Client: The target is the ferrous iron transporter FeoA-like domain-containing protein from Alphaproteobacteria, possibly one domain of it. The binder is an antibody Fv, and residues are numbered sequentially along each chain shown.
Target sequence: MNMTTPVSTLREGFKGIVKNIDLEPIMKKRLIELGITPETKLTVVNKQKSGYMIIATENFKLAFDSYIAKHIIVQPIN
Starting design: VH: QVQLVESGGGVVQPGRSLRLSCAASGFTFSDYHMHWVRQAPGKGLEWVAVIAYDGDFKSYIESVKGRFTISRDNSKNTLYLQMNSLRVEDTAVYYCALDNPDDPSALHNWGQGTLVTVSS VL: DVVMTQSPLSLAVTLGQPASISCRSTQSLGNYIVLSFPNWFQQRPGQSPRRLIYKVSNLDSGVPDRFSGSESGTDFTLKISRVEAEDVGLYYCMQKVPGRFTFGQGTKVEIK

A model of the two together, with the target as the first chain:
Amino acid sequence: MNMTTPVSTLREGFKGIVKNIDLEPIMKKRLIELGITPETKLTVVNKQKSGYMIIATENFKLAFDSYIAKHIIVQPIN
Amino acid sequence: QVQLVESGGGVVQPGRSLRLSCAASGFTFSDYHMHWVRQAPGKGLEWVAVIAYDGDFKSYIESVKGRFTISRDNSKNTLYLQMNSLRVEDTAVYYCALDNPDDPSALHNWGQGTLVTVSS
Amino acid sequence: DVVMTQSPLSLAVTLGQPASISCRSTQSLGNYIVLSFPNWFQQRPGQSPRRLIYKVSNLDSGVPDRFSGSESGTDFTLKISRVEAEDVGLYYCMQKVPGRFTFGQGTKVEIK
Repeated sequence: MNMTTPVSTLREGFKGIVKNIDLEPIMKKRLIELGITPETKLTVVNKQKSGYMIIATENFKLAFDSYIAKHIIVQPIN
Repeated sequence: QVQLVESGGGVVQPGRSLRLSCAASGFTFSDYHMHWVRQAPGKGLEWVAVIAYDGDFKSYIESVKGRFTISRDNSKNTLYLQMNSLRVEDTAVYYCALDNPDDPSALHNWGQGTLVTVSS
Repeated sequence: DVVMTQSPLSLAVTLGQPASISCRSTQSLGNYIVLSFPNWFQQRPGQSPRRLIYKVSNLDSGVPDRFSGSESGTDFTLKISRVEAEDVGLYYCMQKVPGRFTFGQGTKVEIK
């Protein structure tokens, strides 16, 4: 499946590869500085019913709200 | 037009209870997370509690856990705050505010507030 | 824990002069990095709060363009390019964190 989807649609435990970051320049810059770039692998660690989400990369965990989660575009790899 | 109207404030003794209401109109209430924020006289804003749009998630500031309960009735477009075991430090103006999870907006509309005074 | 610290807590400004309020946050919570972008609120005397700026630099509808927001690392700044009499009041930064919001202590802006 080569389809992409917002990371907000992945369930806990699922993995994806970042393809695009459809956020304002300030937010995109902060994600890139943290190492969230195209081709970064991530795993969804936790999703709250509020839409707040925690992902893990190779080196760290990152927490963000549903707005950000809807604009990080991933290709699922599970 | 978005409107949020708080009610139920008053003067009560420590250890007593009050129930605050926030009547909402002018928007689809069931699409929004709702918050209570309070402001003690002469003090700053303090976030108190949140309830998710469907009521399935609630969170509270530590100082009110076990005493306050946030709830909502989406059929009546109403947010509630049940405040039990009230303390003098709970004295504040209580505001309700909305939070749209599908928009980059948080707390973009606020009510006018209702005053709760807890004194002997 | 994520802590919002505002500076200054009180600011007296001559009409027509600029004002600047800063807000600093710790970006870590336990073993997570928290990615959050502060909002700014104004509270005029005797009124409820209103949002001025969301997500660092976006002006809310109806907010004059003399207000602006910016960031540098963990420092977030609200600026008023030329203070007017109607700008008197309290100003707060706020950010979302998992399961709650946090406000700064507030900054009182007065005309001197």
Where does the antibody sit?

Consultant: Mostly through its light chain, against target helix residues such as I26, M27, R30, L31 and I68 and strand residues K61 to F64. The heavy chain covers K49, S50 and the S66 to K70 stretch. The site mixes greasy side chains with many lysines and arginines. Every verdict on binding here is a computed prediction and the structures are modelled; nothing has been measured.

Client: The first variant has two edits: heavy-chain P to R at position 101 and light-chain L to N at position 35. P101, in CDR-H3, gives a backbone H-bond to target S66. L35, in CDR-L1, packs against L31, L62 and I68 and pairs backbone to backbone with A63.

Consultant: The predicted effect is strongly negative, so the starting design remains the current lead. Neither new side chain settles into a reliable position. Polar N is probably a poor match for the greasy surface L35 covered, but the two edits can't be separated.

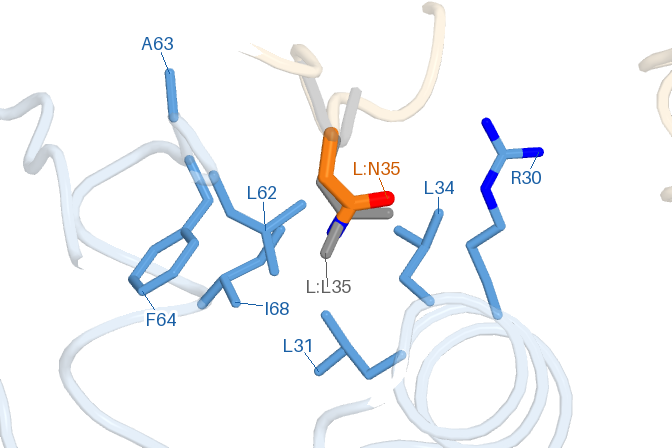
Light-chain L to N at position 35, with the old side chain gray, the new one orange, and target residues including L31, L62, A63 and I68 blue. In every panel, a dashed line is a polar contact in that particular model; the text goes by what most predictions agree on, which may be fewer bonds.

Client: Next, light-chain F to I at position 37, alone. F37 is also in CDR-L1 and lies against I26, M27, R30 and I68.

Consultant: This variant is predicted to bind more weakly, and the lead stands. I37 touches M27, Y67 and I68 but no longer I26 or R30. It stays hydrophobic, so the loss of a broad aromatic ring is a likely reason.

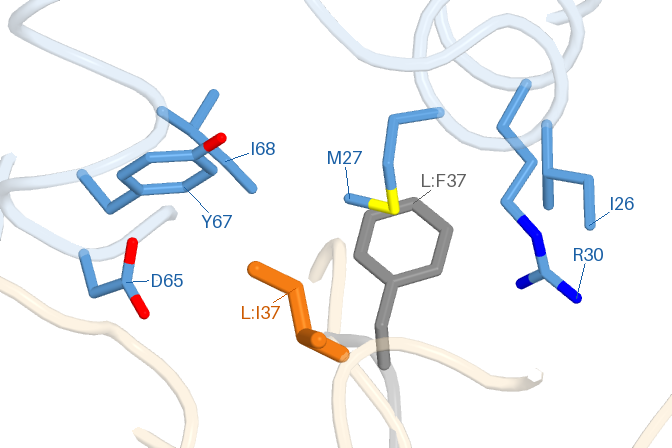
Light-chain F to I at position 37, near target residues I26, M27, R30 and I68.

Client: Now three edits together: heavy-chain D to I at position 102, light-chain I to V at position 33 and light-chain N to S at position 58. D102 forms a salt bridge with K70. I33 packs on L62 and pairs through its backbone with K61 and A63. N58, in CDR-L2, has no steady contact.

Consultant: Together they are predicted to destabilize the complex, and they are not kept. I102 still rests on K70 but can't form a salt bridge, which may be the main cost. V33 keeps the contacts of I33, and S58 touches nothing steadily.

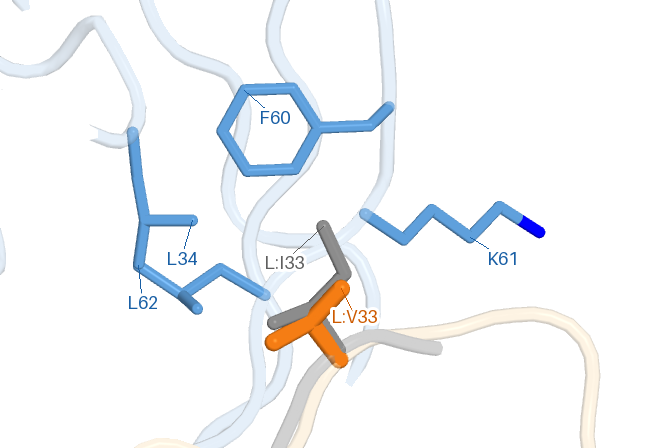
Light-chain I to V at position 33, near target residues K61 and L62.

Client: Another triple, all light-chain: V to I at position 34, V to T at position 56 and N to Y at position 58. V34 is only marginally near Y52 and A63, V56 is just within reach of I26, and N58 is free.

Consultant: No real change is predicted, so the lead isn't replaced. I34 is as marginal as V34, T56 makes no steady contact, and Y58 now lies against E24. That added contact brings no visible benefit, perhaps because all three positions sit at the edge of the interface.

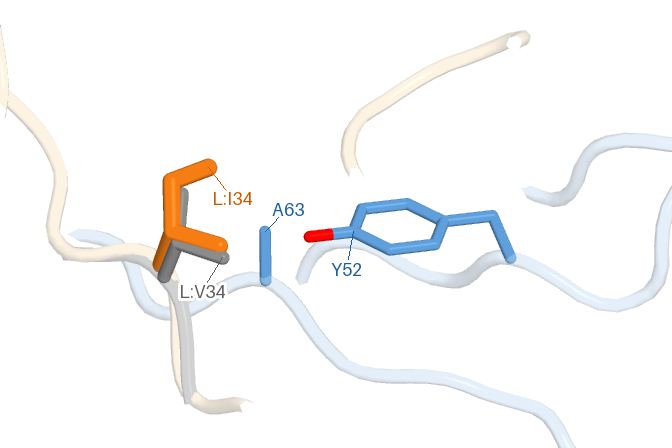
Light-chain V to I at position 34, near target residues Y52 and A63.

Client: Then light-chain Y to V at position 32 with light-chain P to L at position 98. Y32, in CDR-L1, packs on I54 and K61; P98, in CDR-L3, packs on Y52.

Consultant: This pair is predicted to bind more tightly and becomes the current lead. V32 touches K61, L62 and A63, while L98 stays on Y52. Two compact hydrophobic side chains seem to suit this strand surface, though the gain can't be assigned to either one.

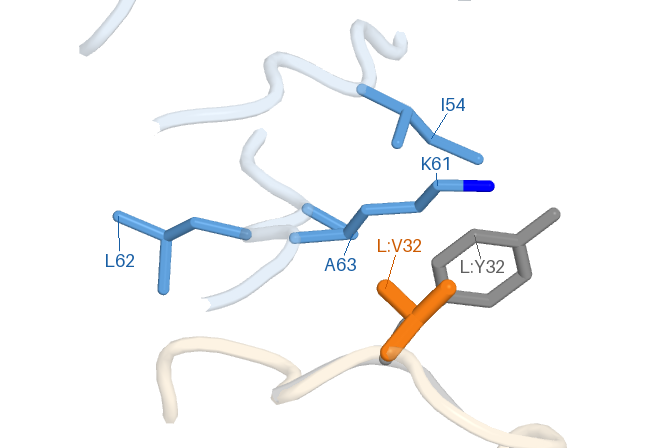
Light-chain Y to V at position 32, near target residues I54, K61, L62 and A63.

Client: On that lead, light-chain F to Y at position 37, alone. F37 now packs on M27, R30 and I68.

Consultant: The predicted effect is positive, and Y37 is carried forward. It packs on M27, Y67 and I68 and adds an H-bond to E24. Y keeps the aromatic ring and brings a hydroxyl, which probably helps where greasy and polar target residues meet. Nearby, light-chain K55 exchanges its salt bridge with D65 for contact with E24.

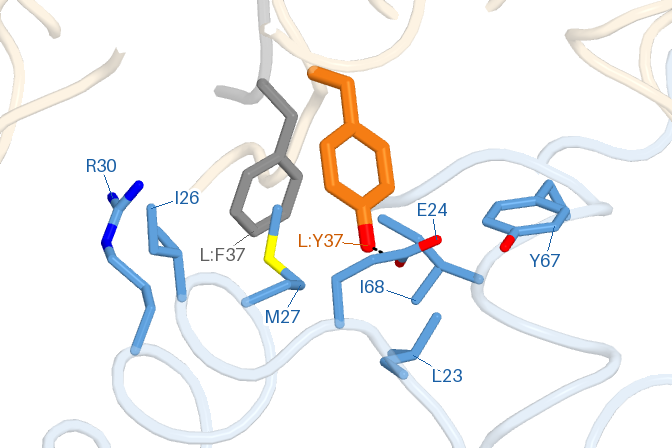
Light-chain F to Y at position 37, near target residues E24, M27, Y67 and I68.

Client: Next, heavy-chain D to Y at position 102 and light-chain R to P at position 100. D102 has its salt bridge with K70 and an H-bond to S66. R100, in CDR-L3, has no steady contact.

Consultant: A large loss is predicted, and the lead holds. Y102 only grazes Y67 and K70, and P100 touches nothing steadily. Losing the negative charge opposite K70 is a plausible cause, but R100 changed too.

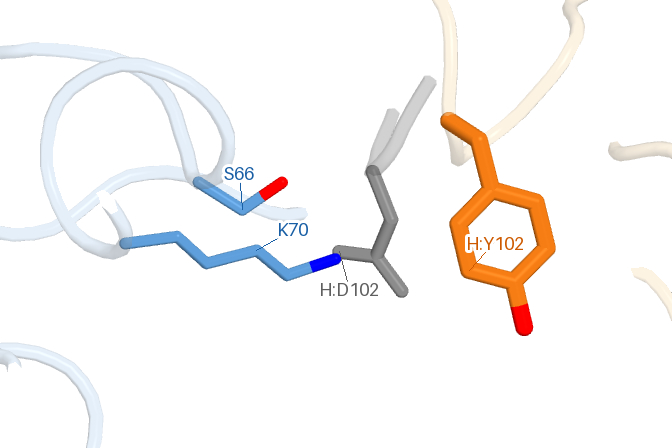
Heavy-chain D to Y at position 102, near target residues S66 and K70.

Client: Three edits: heavy-chain F to W at position 57, light-chain L to F at position 35 and light-chain V to I at position 56. F57, in CDR-H2, packs on Q48, K49 and S50. L35 covers M27, L31, L62 and F64 and pairs with A63 through its backbone. V56 has no steady contact.

Consultant: The trio is predicted to stabilize the complex and becomes the current lead. F35 now covers M27, R30, L31, L34 and I68 and keeps the A63 pairing. I56 reaches I26 and R30, while W57 stays on K49 and S50. More hydrophobic contact with the helices is the likely reason, but no single edit can claim the gain.

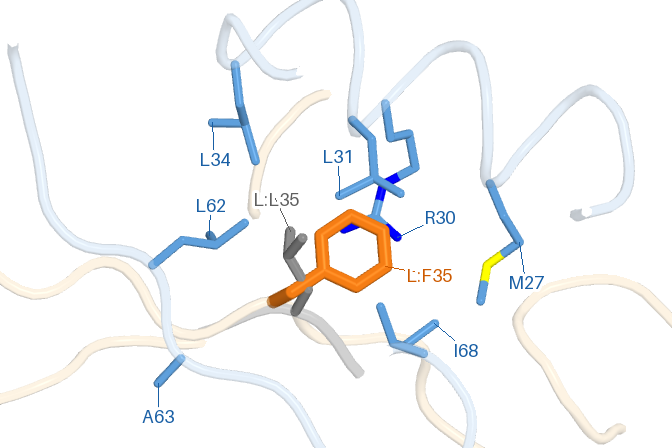
Light-chain L to F at position 35, near target residues M27, R30, L31, L34 and I68.

Client: What about light-chain V to E at position 32 with light-chain K to Y at position 55? V32 packs on K61. K55, in CDR-L2, has a salt bridge with E24 and an H-bond to Y67.

Consultant: It is predicted to bind far more weakly, so both edits are dropped. E32 touches I54 and K61, and Y55 packs on M27 and Y67. The lost charge pairing between K55 and E24 may explain much of this; the negative charge of E32 near K61 evidently doesn't make up for it.

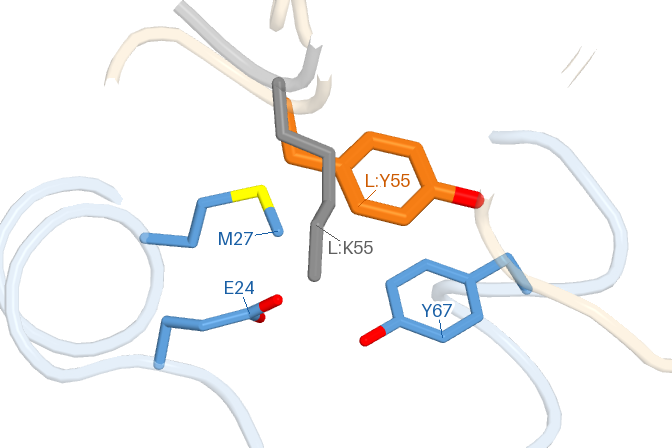
Light-chain K to Y at position 55, near target residues E24, M27 and Y67.

Client: A single edit in CDR-L3: light-chain V to L at position 97. V97 is barely in reach of Y52.

Consultant: The prediction is essentially level, and the lead stays as it is. L97 does pack on Y52, but L98 already covers that residue, so the extra contact may be redundant.

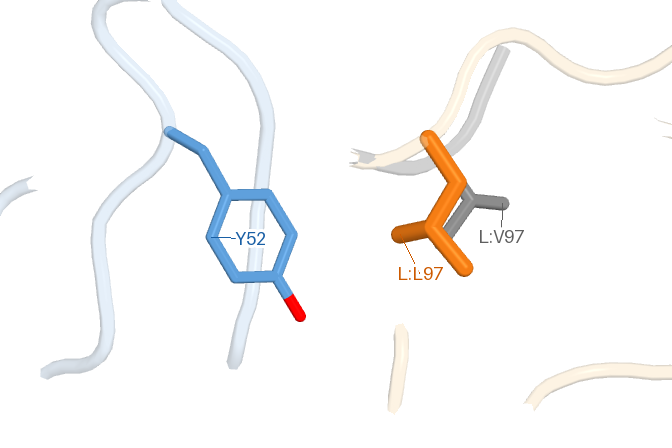
Light-chain V to L at position 97, near target residue Y52.

Client: Two more light-chain edits: F to H at position 35 and L to E at position 98. F35 covers M27, R30, L31, L34 and I68, and L98 packs on Y52.

Consultant: The predicted effect is negative, and large; the lead survives. H35 keeps the backbone pairing with A63 but packs only on L31. E98 touches Q48 and Y52. The more polar H probably fits this greasy surface poorly, though E98 may share the blame.

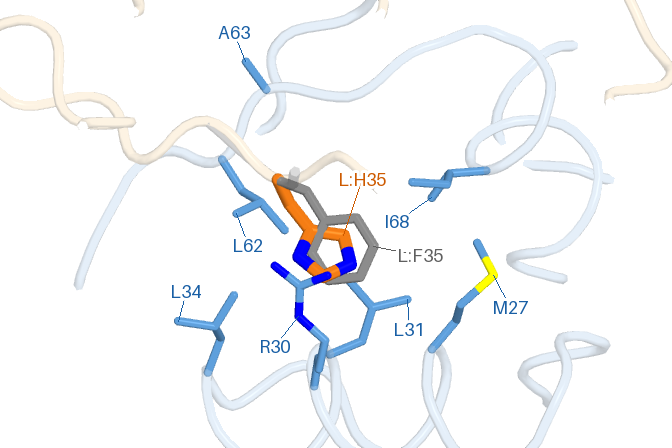
Light-chain F to H at position 35, near target residues M27, R30, L31, L34 and I68.

Client: Now three light-chain edits: V to P at position 32, F to R at position 35 and K to R at position 55. They replace the contact with K61, the broad helix contact and the salt bridge with E24.

Consultant: The complex is predicted to be strongly destabilized, and none of the three is kept. The model places none of the new side chains reliably. A positive charge at position 35, close to target R30, is one likely problem, but the edits can't be told apart.

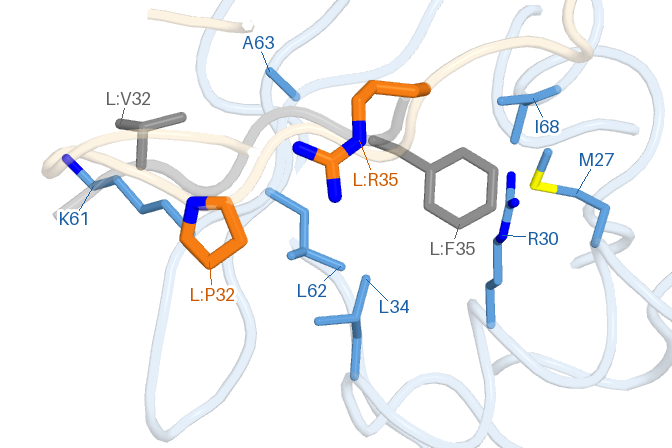
Light-chain V to P at position 32 and F to R at position 35, near target residues M27, R30, K61 and A63.

Client: Light-chain Y to R at position 37, alone. Y37 packs on M27, D65, Y67 and I68 and has an H-bond to D65.

Consultant: Much weaker binding is predicted, and Y37 stays. R37 gains a salt bridge with D65 and still touches M27, Y67 and I68, so the contacts alone don't account for the size of the drop. The missing aromatic ring is a possible reason.

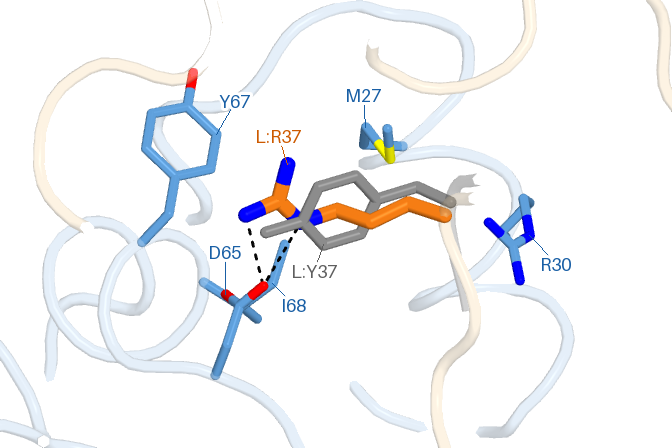
Light-chain Y to R at position 37, near target residues M27, D65, Y67 and I68.

Client: Three edits: heavy-chain D to N at position 102, light-chain I to V at position 33 and light-chain F to W at position 35. D102 has its salt bridge with K70, I33 packs on L34, F60 and L62, and F35 has its helix contacts.

Consultant: This variant is predicted to bind far more weakly, leaving the lead in place. N102 has an H-bond to K70 but no charge to pair with it, a probable cost. V33 loses L34 and F60. W35 keeps every contact of F35, so its part in the drop is unclear.

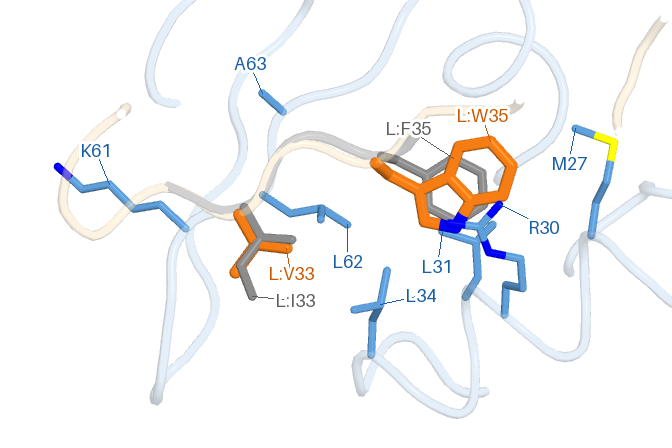
Light-chain F to W at position 35 and I to V at position 33, near target residues M27, R30, L31, L34 and L62.

Client: Again three, all in CDR-L1: light-chain I to V at position 33, F to D at position 35 and S to Q at position 36. S36 gives a backbone H-bond to R30; I33 and F35 are as before.

Consultant: A large negative effect is predicted, so the lead is unchanged. D35 keeps the A63 pairing but, of all the side chains F35 packed on, holds none, touching F64 instead. Putting a charge on a greasy surface is the likeliest cause. V33 again loses L34 and F60, while Q36 keeps its H-bond.

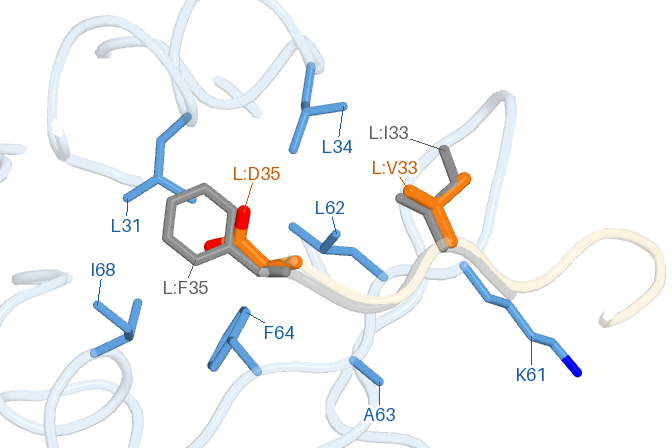
Light-chain F to D at position 35 and I to V at position 33, near target residues L31, L34, L62, A63 and F64.

Client: Heavy-chain P to F at position 104 with light-chain I to F at position 33. P104, in CDR-H3, packs on Y67; I33 packs on L34, F60 and L62 and pairs with K61 and A63.

Consultant: The pair is predicted to destabilize the complex, and the lead remains. F104 finds no steady contact. F33 keeps the backbone pairing but touches only F60 with its side chain. The larger rings seem not to fit where the smaller residues did, though the two effects are mixed.

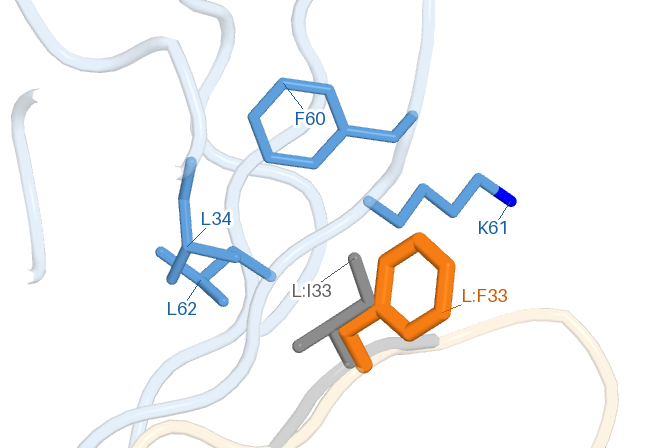
Light-chain I to F at position 33, near target residues L34, F60, K61 and L62.

Client: Light-chain N to T at position 31, alone. N31 is only loosely near K61.

Consultant: The predicted effect is neutral, so N31 stays. T31 is just as loosely placed, and swapping one small polar residue for another here probably matters little.

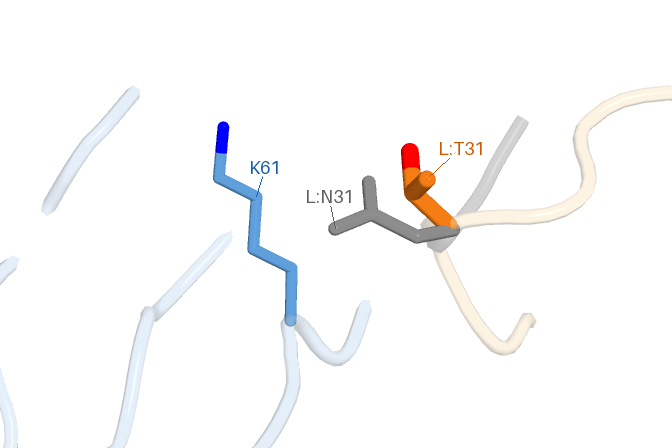
Light-chain N to T at position 31, near target residue K61.

Client: And light-chain Y to S at position 37, alone, replacing the contacts with M27, D65, Y67 and I68.

Consultant: It is predicted to bind far more weakly and is not adopted. S37 touches only M27. Its hydroxyl can't stand in for the lost aromatic surface, which is the likely reason. Light-chain K55 also gives up its salt bridge with E24 for one with D65.

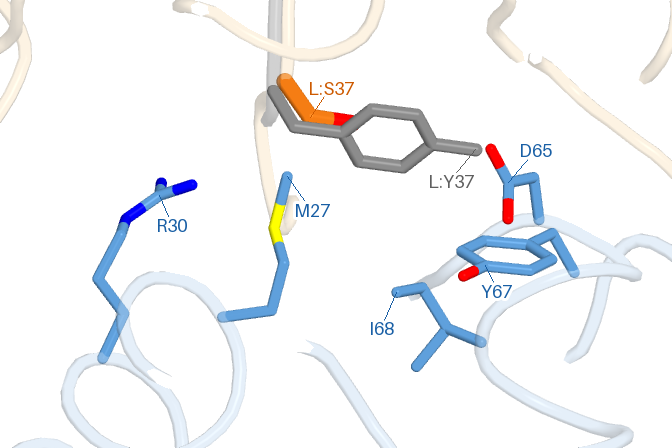
Light-chain Y to S at position 37, near target residues M27, D65, Y67 and I68.

Client: Which design ends up best?

Consultant: The lead set by the W57, F35 and I56 trio, which also carries V32, L98 and Y37. It is predicted to bind far more tightly than the starting design.
Final design: VH: QVQLVESGGGVVQPGRSLRLSCAASGFTFSDYHMHWVRQAPGKGLEWVAVIAYDGDWKSYIESVKGRFTISRDNSKNTLYLQMNSLRVEDTAVYYCALDNPDDPSALHNWGQGTLVTVSS VL: DVVMTQSPLSLAVTLGQPASISCRSTQSLGNVIVFSYPNWFQQRPGQSPRRLIYKISNLDSGVPDRFSGSESGTDFTLKISRVEAEDVGLYYCMQKVLGRFTFGQGTKVEIK

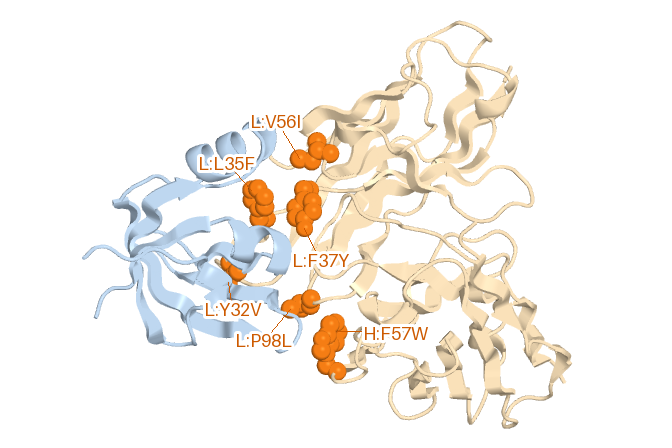
The whole final complex, with the target pale blue, the binder pale orange, and the side chains that differ from the start shown as orange spheres.

Client: So what does this target want from a binder?

Consultant: The predictions favor a light-chain CDR-L1 that is hydrophobic and aromatic. Position 37 gives the clearest lesson, because each edit there was tried alone: Y is favored over F, I is worse than F, and R and S are far worse than Y. Position 35 wants a greasy side chain over M27, L31, L34 and I68. F appears in the best design, while N, H, R and D all coincide with large losses. So does W, so size or shape may matter too, but every edit there came with others.

Position 33 is best left as I, since V and F appear only in weaker variants, again in company. At positions 32 and 98, compact V and L look suitable, and E at either coincides with a large loss.

Charge belongs at the rim. Heavy-chain D102 faces K70, and I, Y and N there all accompany losses; light-chain K55 faces E24, and both Y and R accompany large ones. Keep both, with that doubt in mind. Light-chain positions 31 and 97 tolerated their single edits, so they offer freedom but little predicted gain. Above all, avoid polar or charged side chains against the greasy helix surface, even when they offer a new salt bridge.